Side-chain choices for a minibinder against a DUF3168 protein

A surface that mixes aromatic rings with acidic side chains poses a chemical problem: a binder must cover the oily parts without leaving nearby charges cut off from both water and partners. The target here, a DUF3168 domain-containing protein from Bacillales, presented such a site to a helical minibinder of 82 residues. All structures and binding outcomes below were computational predictions, and none was measured.

Target sequence: MRDMVEFVTSSLSNTGVIVSFQSLPTGMIPPNQYITFLEYFSDADLEAADEEITTERLIQANVWSKGNYSTLVNAVRKTLEQAGFERISEYDAPYTDGDSHFNKVLRFRFIDEY

Starting binder: SRARMEENRAKLRALTPAERERVIELLQQMQQSFTGDQLLALKEMTNDEVDAVVQKRGREMGYTSDQIDVIVLLFQRMFAKN

Backbone model:
Amino acid sequence: MRDMVEFVTSSLSNTGVIVSFQSLPTGMIPPNQYITFLEYFSDADLEAADEEITTERLIQANVWSKGNYSTLVNAVRKTLEQAGFERISEYDAPYTDGDSHFNKVLRFRFIDEY
Amino acid sequence: SRARMEENRAKLRALTPAERERVIELLQQMQQSFTGDQLLALKEMTNDEVDAVVQKRGREMGYTSDQIDVIVLLFQRMFAKN
Repeated sequence: MRDMVEFVTSSLSNTGVIVSFQSLPTGMIPPNQYITFLEYFSDADLEAADEEITTERLIQANVWSKGNYSTLVNAVRKTLEQAGFERISEYDAPYTDGDSHFNKVLRFRFIDEY
Repeated sequence: SRARMEENRAKLRALTPAERERVIELLQQMQQSFTGDQLLALKEMTNDEVDAVVQKRGREMGYTSDQIDVIVLLFQRMFAKN
């Protein structure tokens, strides 16, 4: 199976923004735009003879932006789809007084082979 | 150990759809309880070491032993050293 942290990080490296697993490093001042991601589930997609043959892996990417994020969101979607991810959903996380960044949530499915 | 991982896989397969949705929520909550650096450190751990980390955190968070066993398997797949 792939190292998903390395795979997503390297896939999104061409966006030109910081890409960080889970959260930004402690103590870093958040930039105007950045991406975080995590894997939130995995399960067998295909089994034979009590062996797992392929695995469904579910990934969440968050696009954080102080301003308009449509270009960055489109780049994330396109890049991950070209890398073999299937987009499941997108939605804006609630934005309230006191938040510094808008947060676009994107969820993807990846079928990984053993 | 391999036998323990196979037992935990059987527990994952036995979950009802509702139990699976709950485990996904609990998995996400546990991941969020770690920093990114702590999660990356798991990649240098063995399966047994990851098991111990997840067992400790799951008990602290009040998860059931069956929920913890399934989450152990999922953390091992995502993070543990191969």

Each variant was made from the parent sequence, meaning the best design up to that point, and compared with it. Target residues are labelled as such, and all others belong to the binder.

1. L27A and M78K were made together. L27 in helix 2 had rested against target Y40 and F41, and M78 in helix 5 against target E39. The result was a large predicted gain, and both mutations entered the parent sequence. The binder shifted, A27 kept contact with target F41, and K78 formed salt bridges to target E39 and D45. Q28 also gained a hydrogen bond to the backbone of target F41. Charge pairing and reduced bulk may both have contributed.

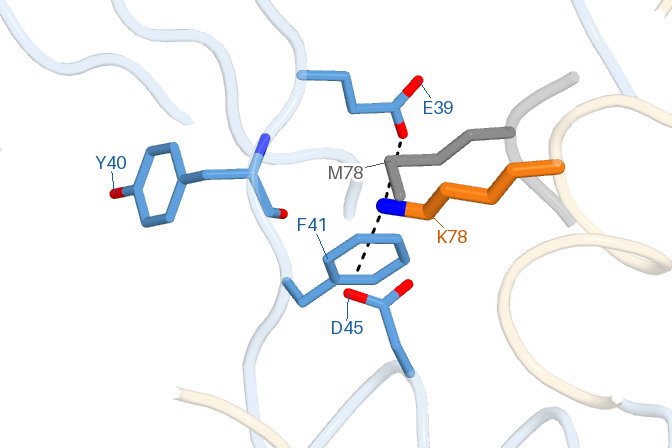
M78K beside target E39, Y40, F41 and D45, with the old side chain gray, the new one orange and target residues blue. Dashes in these pictures mark polar contacts in a single prediction; only those that persist from model to model count as bonds in the text.

2. L40E put an acid in helix 3, where leucine had touched target V5 and F21. Predicted binding was reduced, so leucine stayed. E40 still met target V5 but left target F21 and lay near target D3, probably trading hydrophobic contact for charge repulsion.

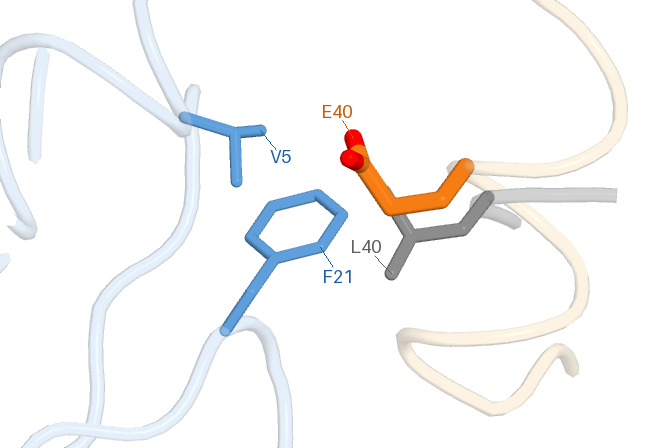
L40E with target V5 and F21.

3. Q28N shortened a helix 2 amide that lay against target Y40 and hydrogen-bonded to the backbone of target F41. Predicted binding was essentially unchanged, and the parent sequence kept glutamine. N28 moved its packing to target F41 while preserving the hydrogen bond, which suggested that the bond mattered more than side-chain length.

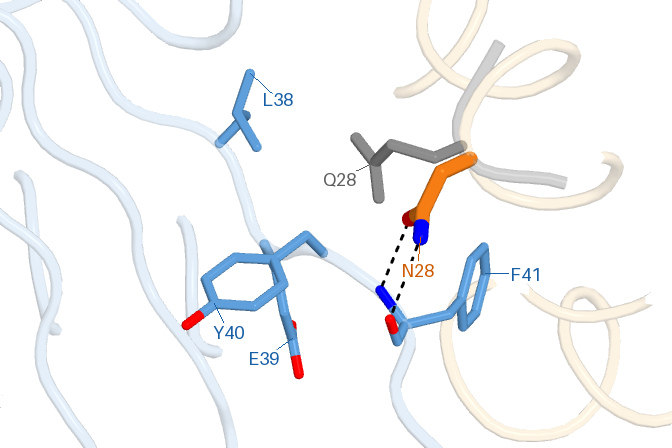
Q28N with target L38, E39, Y40 and F41.

4. L39R replaced a helix 3 leucine in contact with target F21 and Q22. The mutation was expected to hurt and was set aside. Arginine kept both contacts and added a hydrogen bond to target Q22, so the contacts alone did not explain the loss. Stripping water from a charge beside an aromatic ring may have been costly.

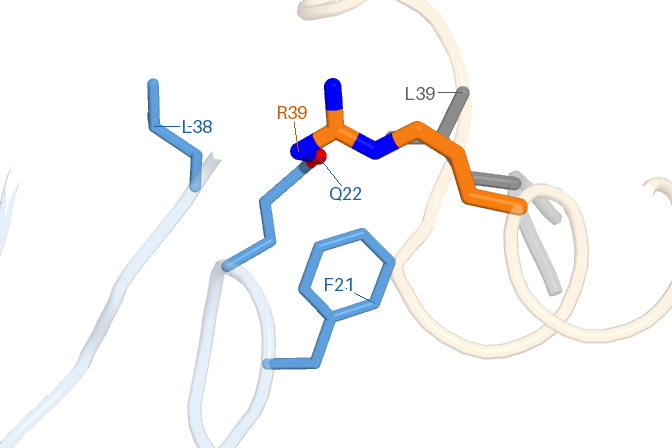
L39R with target F21, Q22 and L38.

5. R20I removed a helix 2 arginine that leaned on target L46 and, in the starting design, had paired with target D43. A large predicted loss followed, and arginine was retained. The variant could not be placed reliably on the target, leaving its contacts unknown. A short, branched hydrocarbon was plausibly a poor substitute for a long cation beside this acidic stretch.

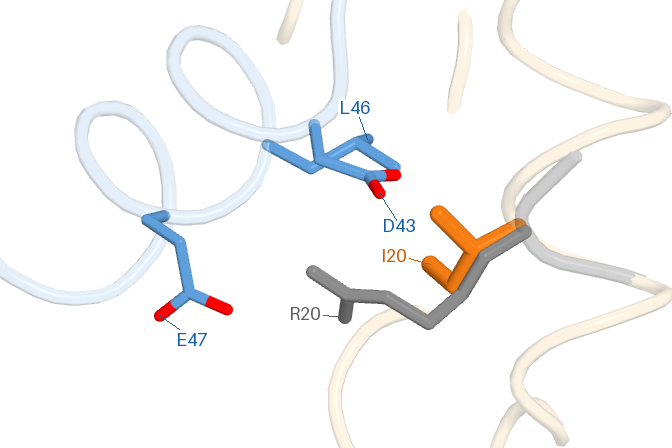
R20I overlaid on the parent pose, with target D43, L46 and E47.

6. I24L and A27L changed one face of helix 2, where I24 touched target F41, S42, D43 and L46, and A27 touched target F41. Predicted binding was reduced, and neither was kept. Both leucines reached the same partners as before, but Q28 lost its hydrogen bond to target F41, and F75 lost contact with that ring. Crowding was a possible cause, though it could not be assigned to either mutation alone.

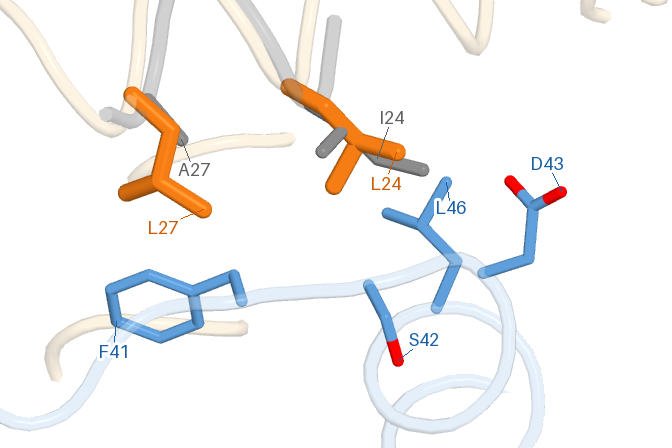
I24L and A27L with target F41, S42, D43 and L46.

7. G36D was combined with K78H. G36 in helix 3 had only grazed target F21, Q22 and S23, while K78 formed salt bridges to target E39 and D45. The pair gave a predicted loss and was dropped. D36 hydrogen-bonded to target Q22 and S23, and H78 to target D45, but the salt bridges of K78 and R77 disappeared, as did the backbone bond between Q31 and target Q22. The new bonds apparently did not compensate, perhaps partly because histidine is mostly uncharged at neutral pH.

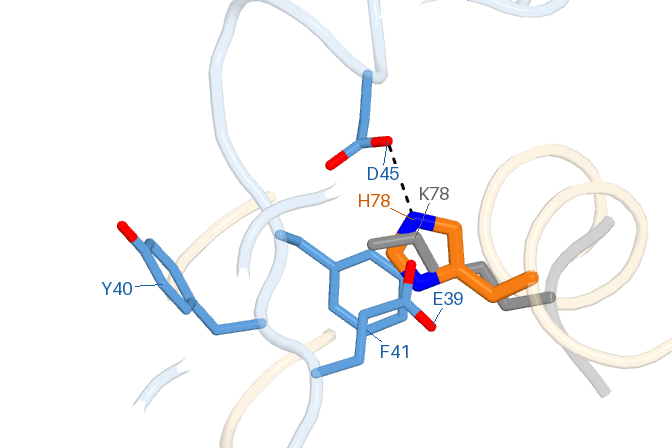
K78H with target E39, Y40, F41 and D45.

8. G36L changed that glycine alone, at the fringe of target F21, Q22 and S23. Predicted binding was reduced, and glycine remained. L36 settled against target F21, but L40 lost contact with target V5 and F21, and the backbone bond from Q31 to target Q22 broke again. The added bulk seemed to displace existing interactions.

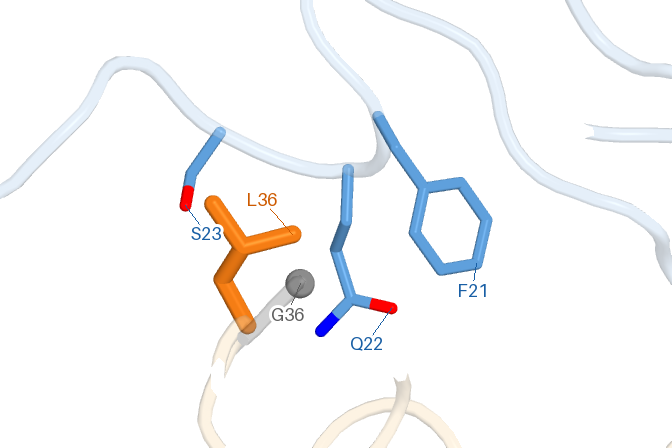
G36L with target F21, Q22 and S23.

9. R9K exchanged cations in helix 1, where arginine had hydrogen-bonded to the backbone of target A49 and formed a salt bridge with target E52. Predicted binding improved, and K9 joined the parent sequence. Lysine gave up both interactions and simply lay against target D50, so the contacts offered no clear reason for the gain.

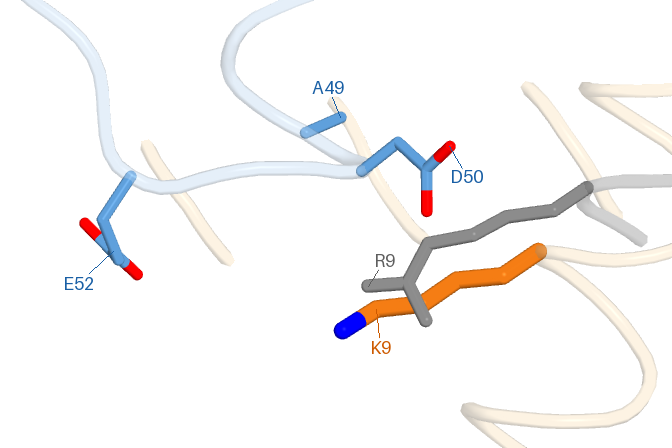
R9K with target A49, D50 and E52.

10. Q28M put a nonpolar chain in place of the amide that touched target Y40 and bonded to the backbone of target F41. This brought a predicted loss and was not carried forward. Methionine covered target Y40 and F41 but made no hydrogen bond. Together with the tolerance for asparagine, this pointed to the amide as the useful feature.

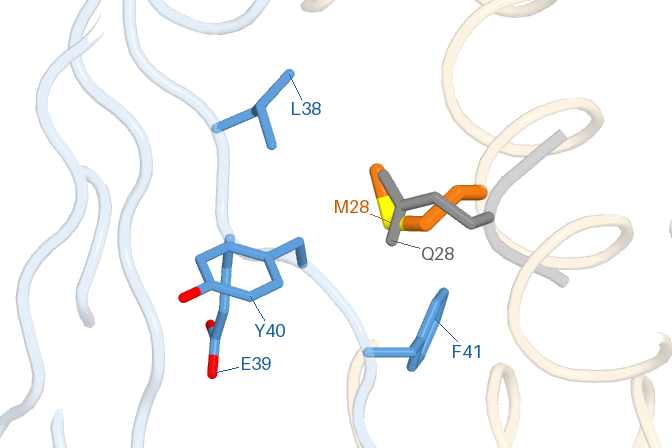
Q28M with target L38, E39, Y40 and F41.

11. K78R altered the lysine that touched target M1, E39 and F41 and paired with target E39 and D45, close to the like charge of target R57. The predicted gain was large, and the parent sequence took on R78. Arginine kept both salt bridges and added hydrogen bonds to the backbone of target E39 and Y40. Its broad guanidinium group probably served acids and backbone at once, outweighing the continued proximity of target R57.

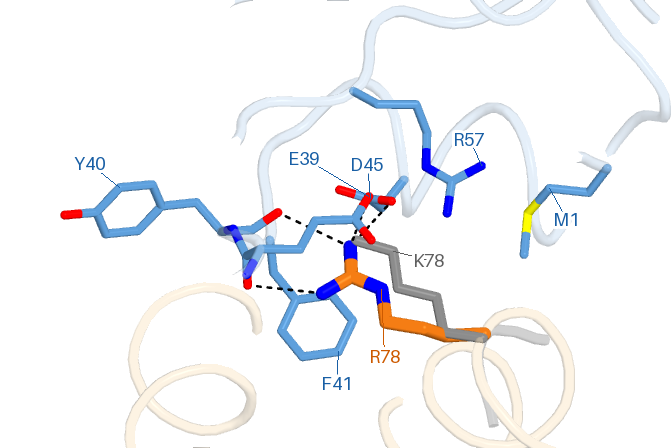
K78R with target M1, E39, Y40, F41, D45 and R57.

12. A27L and L40K changed residues resting on target F41 and F21, respectively. Predicted binding was greatly reduced, and both were discarded. Each new side chain still met its ring, but F75 lost contact with target F41, and G36 lost a backbone bond to target S23. Crowding at position 27 and a charge at position 40 were both plausible causes, which this variant could not separate.

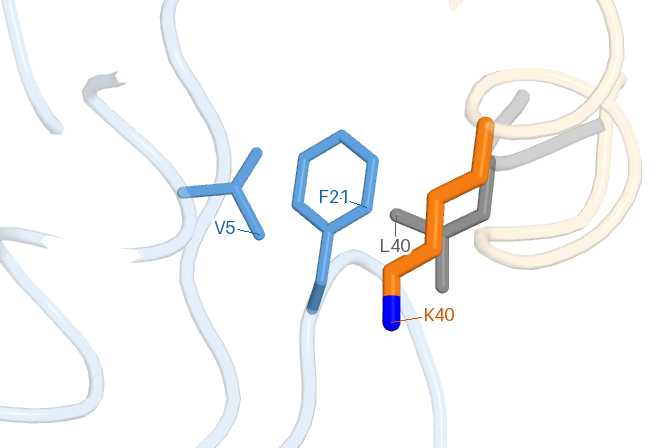
L40K with target V5 and F21.

13. R4K accompanied R78M. R4 in helix 1 had no consistent contact with the target, whereas R78 held the polar network around target E39, Y40 and D45. The outcome was a large predicted loss, leaving the parent sequence as it was. K4 likewise found no lasting partner, and M78 touched target E39 and F41 without salt bridges or hydrogen bonds. Losing that network was the likelier cause, although the mutations were not tested separately.

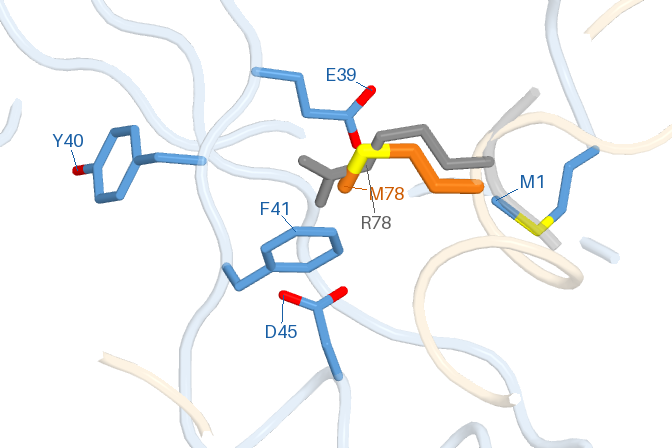
R78M with target M1, E39, Y40, F41 and D45.

14. Q31T in helix 2 was paired with T35N in the following loop. Q31 had touched target F41 and made hydrogen bonds to target Q22 and the backbone of target E39, while T35 skimmed target Q22 and S23. The combination was expected to hurt and was not adopted. T31 kept only the backbone bond with target Q22, N35 remained peripheral, and R78 lost its bond to target Y40. Threonine may have lacked the necessary reach, though the loop mutation could also have contributed.

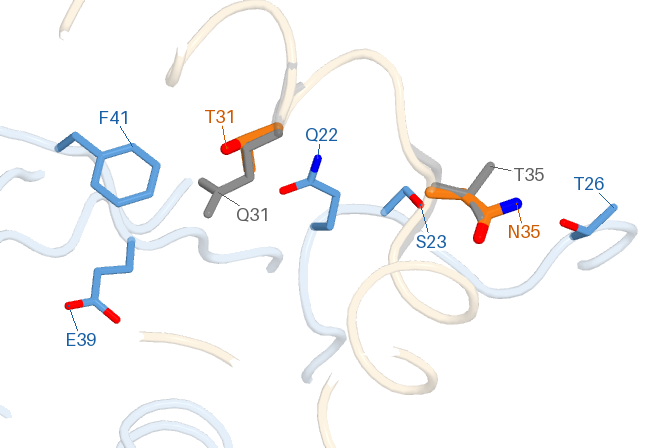
Q31T and T35N with target Q22, S23, T26, E39 and F41.

15. Q32G removed a helix 2 side chain that only brushed target Q22 and L38. Predicted binding stayed about level, and glutamine was kept. Glycine remained in faint contact with target Q22, and nothing changed elsewhere, suggesting that this side chain contributed little to the interface.

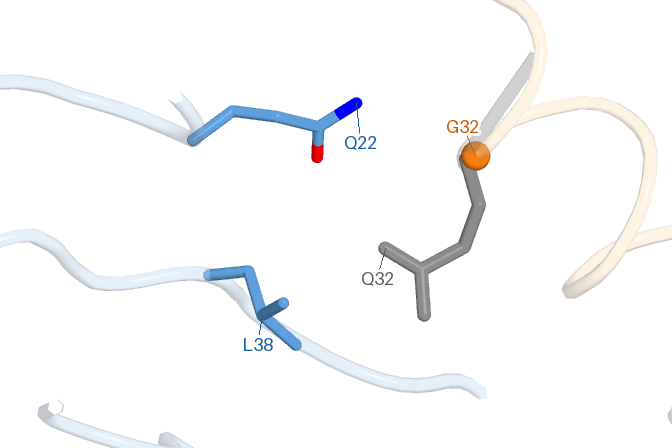
Q32G with target Q22 and L38.

16. R78V put a small branched residue in place of the arginine bonded to target E39, Y40 and D45. Predicted binding fell sharply, so arginine stayed. Valine touched target E39 and F41 but made none of the polar interactions, and F79 lost contact with target F21. This single mutation isolated position 78 and implied that packing alone could not replace its charge and hydrogen bonds.

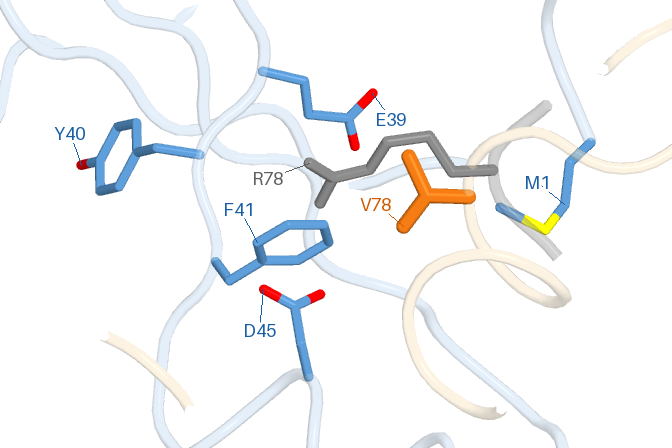
R78V with target M1, E39, Y40, F41 and D45.

17. L73Y enlarged a helix 5 residue that scarcely reached target A49. It produced a predicted loss and was left out. Tyrosine pressed against target A49 and bonded to its backbone, but L12 lost contact with that residue, and R20 lost its salt bridge to target D43. The new interactions were probably worth less than those they displaced.

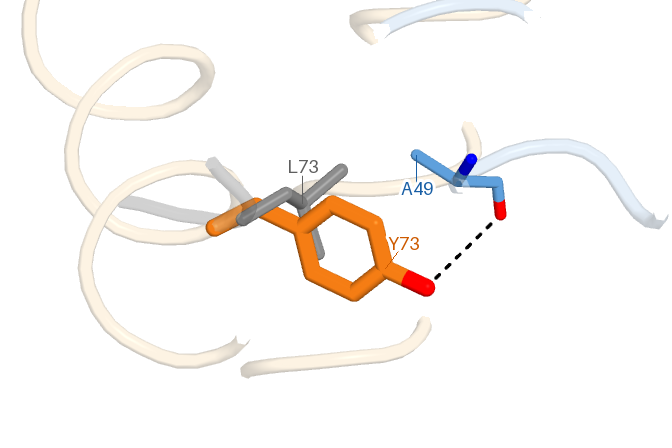
L73Y with target A49.

18. F75R introduced a charge in helix 5, where phenylalanine had lain against target F41. The mutation was expected to hurt badly, and F75 was retained. Arginine still touched the ring, so no missing partner accounted for the result. A nonpolar aromatic side chain may have fitted better there, or supported the binder's own fold.

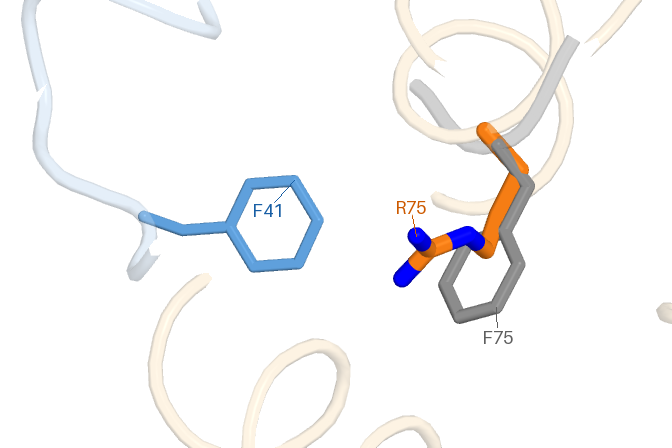
F75R with target F41.

19. I24T placed a smaller, more polar residue where isoleucine touched target F41, S42, D43 and L46. Predicted binding was effectively unchanged, and the parent sequence kept I24. Threonine retained target F41 and S42, while neighbouring V23 picked up target L46, possibly making up for the lost contact.

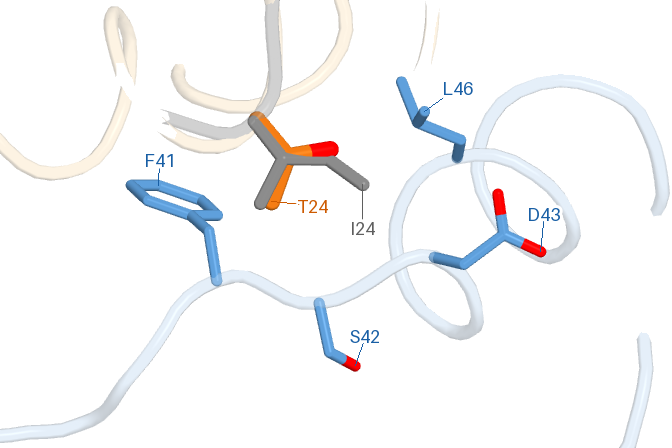
I24T with target F41, S42, D43 and L46.

The best design overall was variant 11. It carried R9K, L27A and M78R relative to the start, with a large predicted gain and a confidently modelled interface.

Final binder: SRARMEENKAKLRALTPAERERVIELAQQMQQSFTGDQLLALKEMTNDEVDAVVQKRGREMGYTSDQIDVIVLLFQRRFAKN

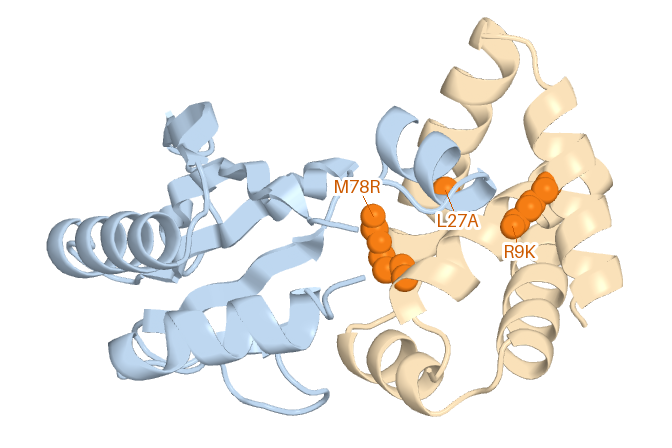
The whole final complex, with the target pale blue, the binder pale orange and side chains that differ from the start as orange spheres.

For this target, the predictions most clearly favored arginine at position 78, where it paired with target E39 and D45 and bonded to the backbone of target E39 and Y40. Lysine ranked well below it, and variants with nonpolar residues there fared poorly. The predictions also strongly preferred arginine to isoleucine at position 20, near target D43. R13 and K43 supplied further salt bridges, to target D50 and D3, but were never varied. Lysine was favored at position 9 for reasons the contacts did not reveal.

Around target F41, the favored arrangement combined aromatic F75, a small alanine at position 27 and either isoleucine or threonine at position 24. Beside them, an amide at position 28 and glutamine at position 31 engaged the target backbone, although the evidence for positions 27 and 31 came only from paired mutations. Around target F21, the predictions favored leucines at positions 39 and 40, with glycine at position 36 leaving them room. They argued against replacing the leucines or F75 with charged residues, and against extra bulk that won a new contact by displacing established ones.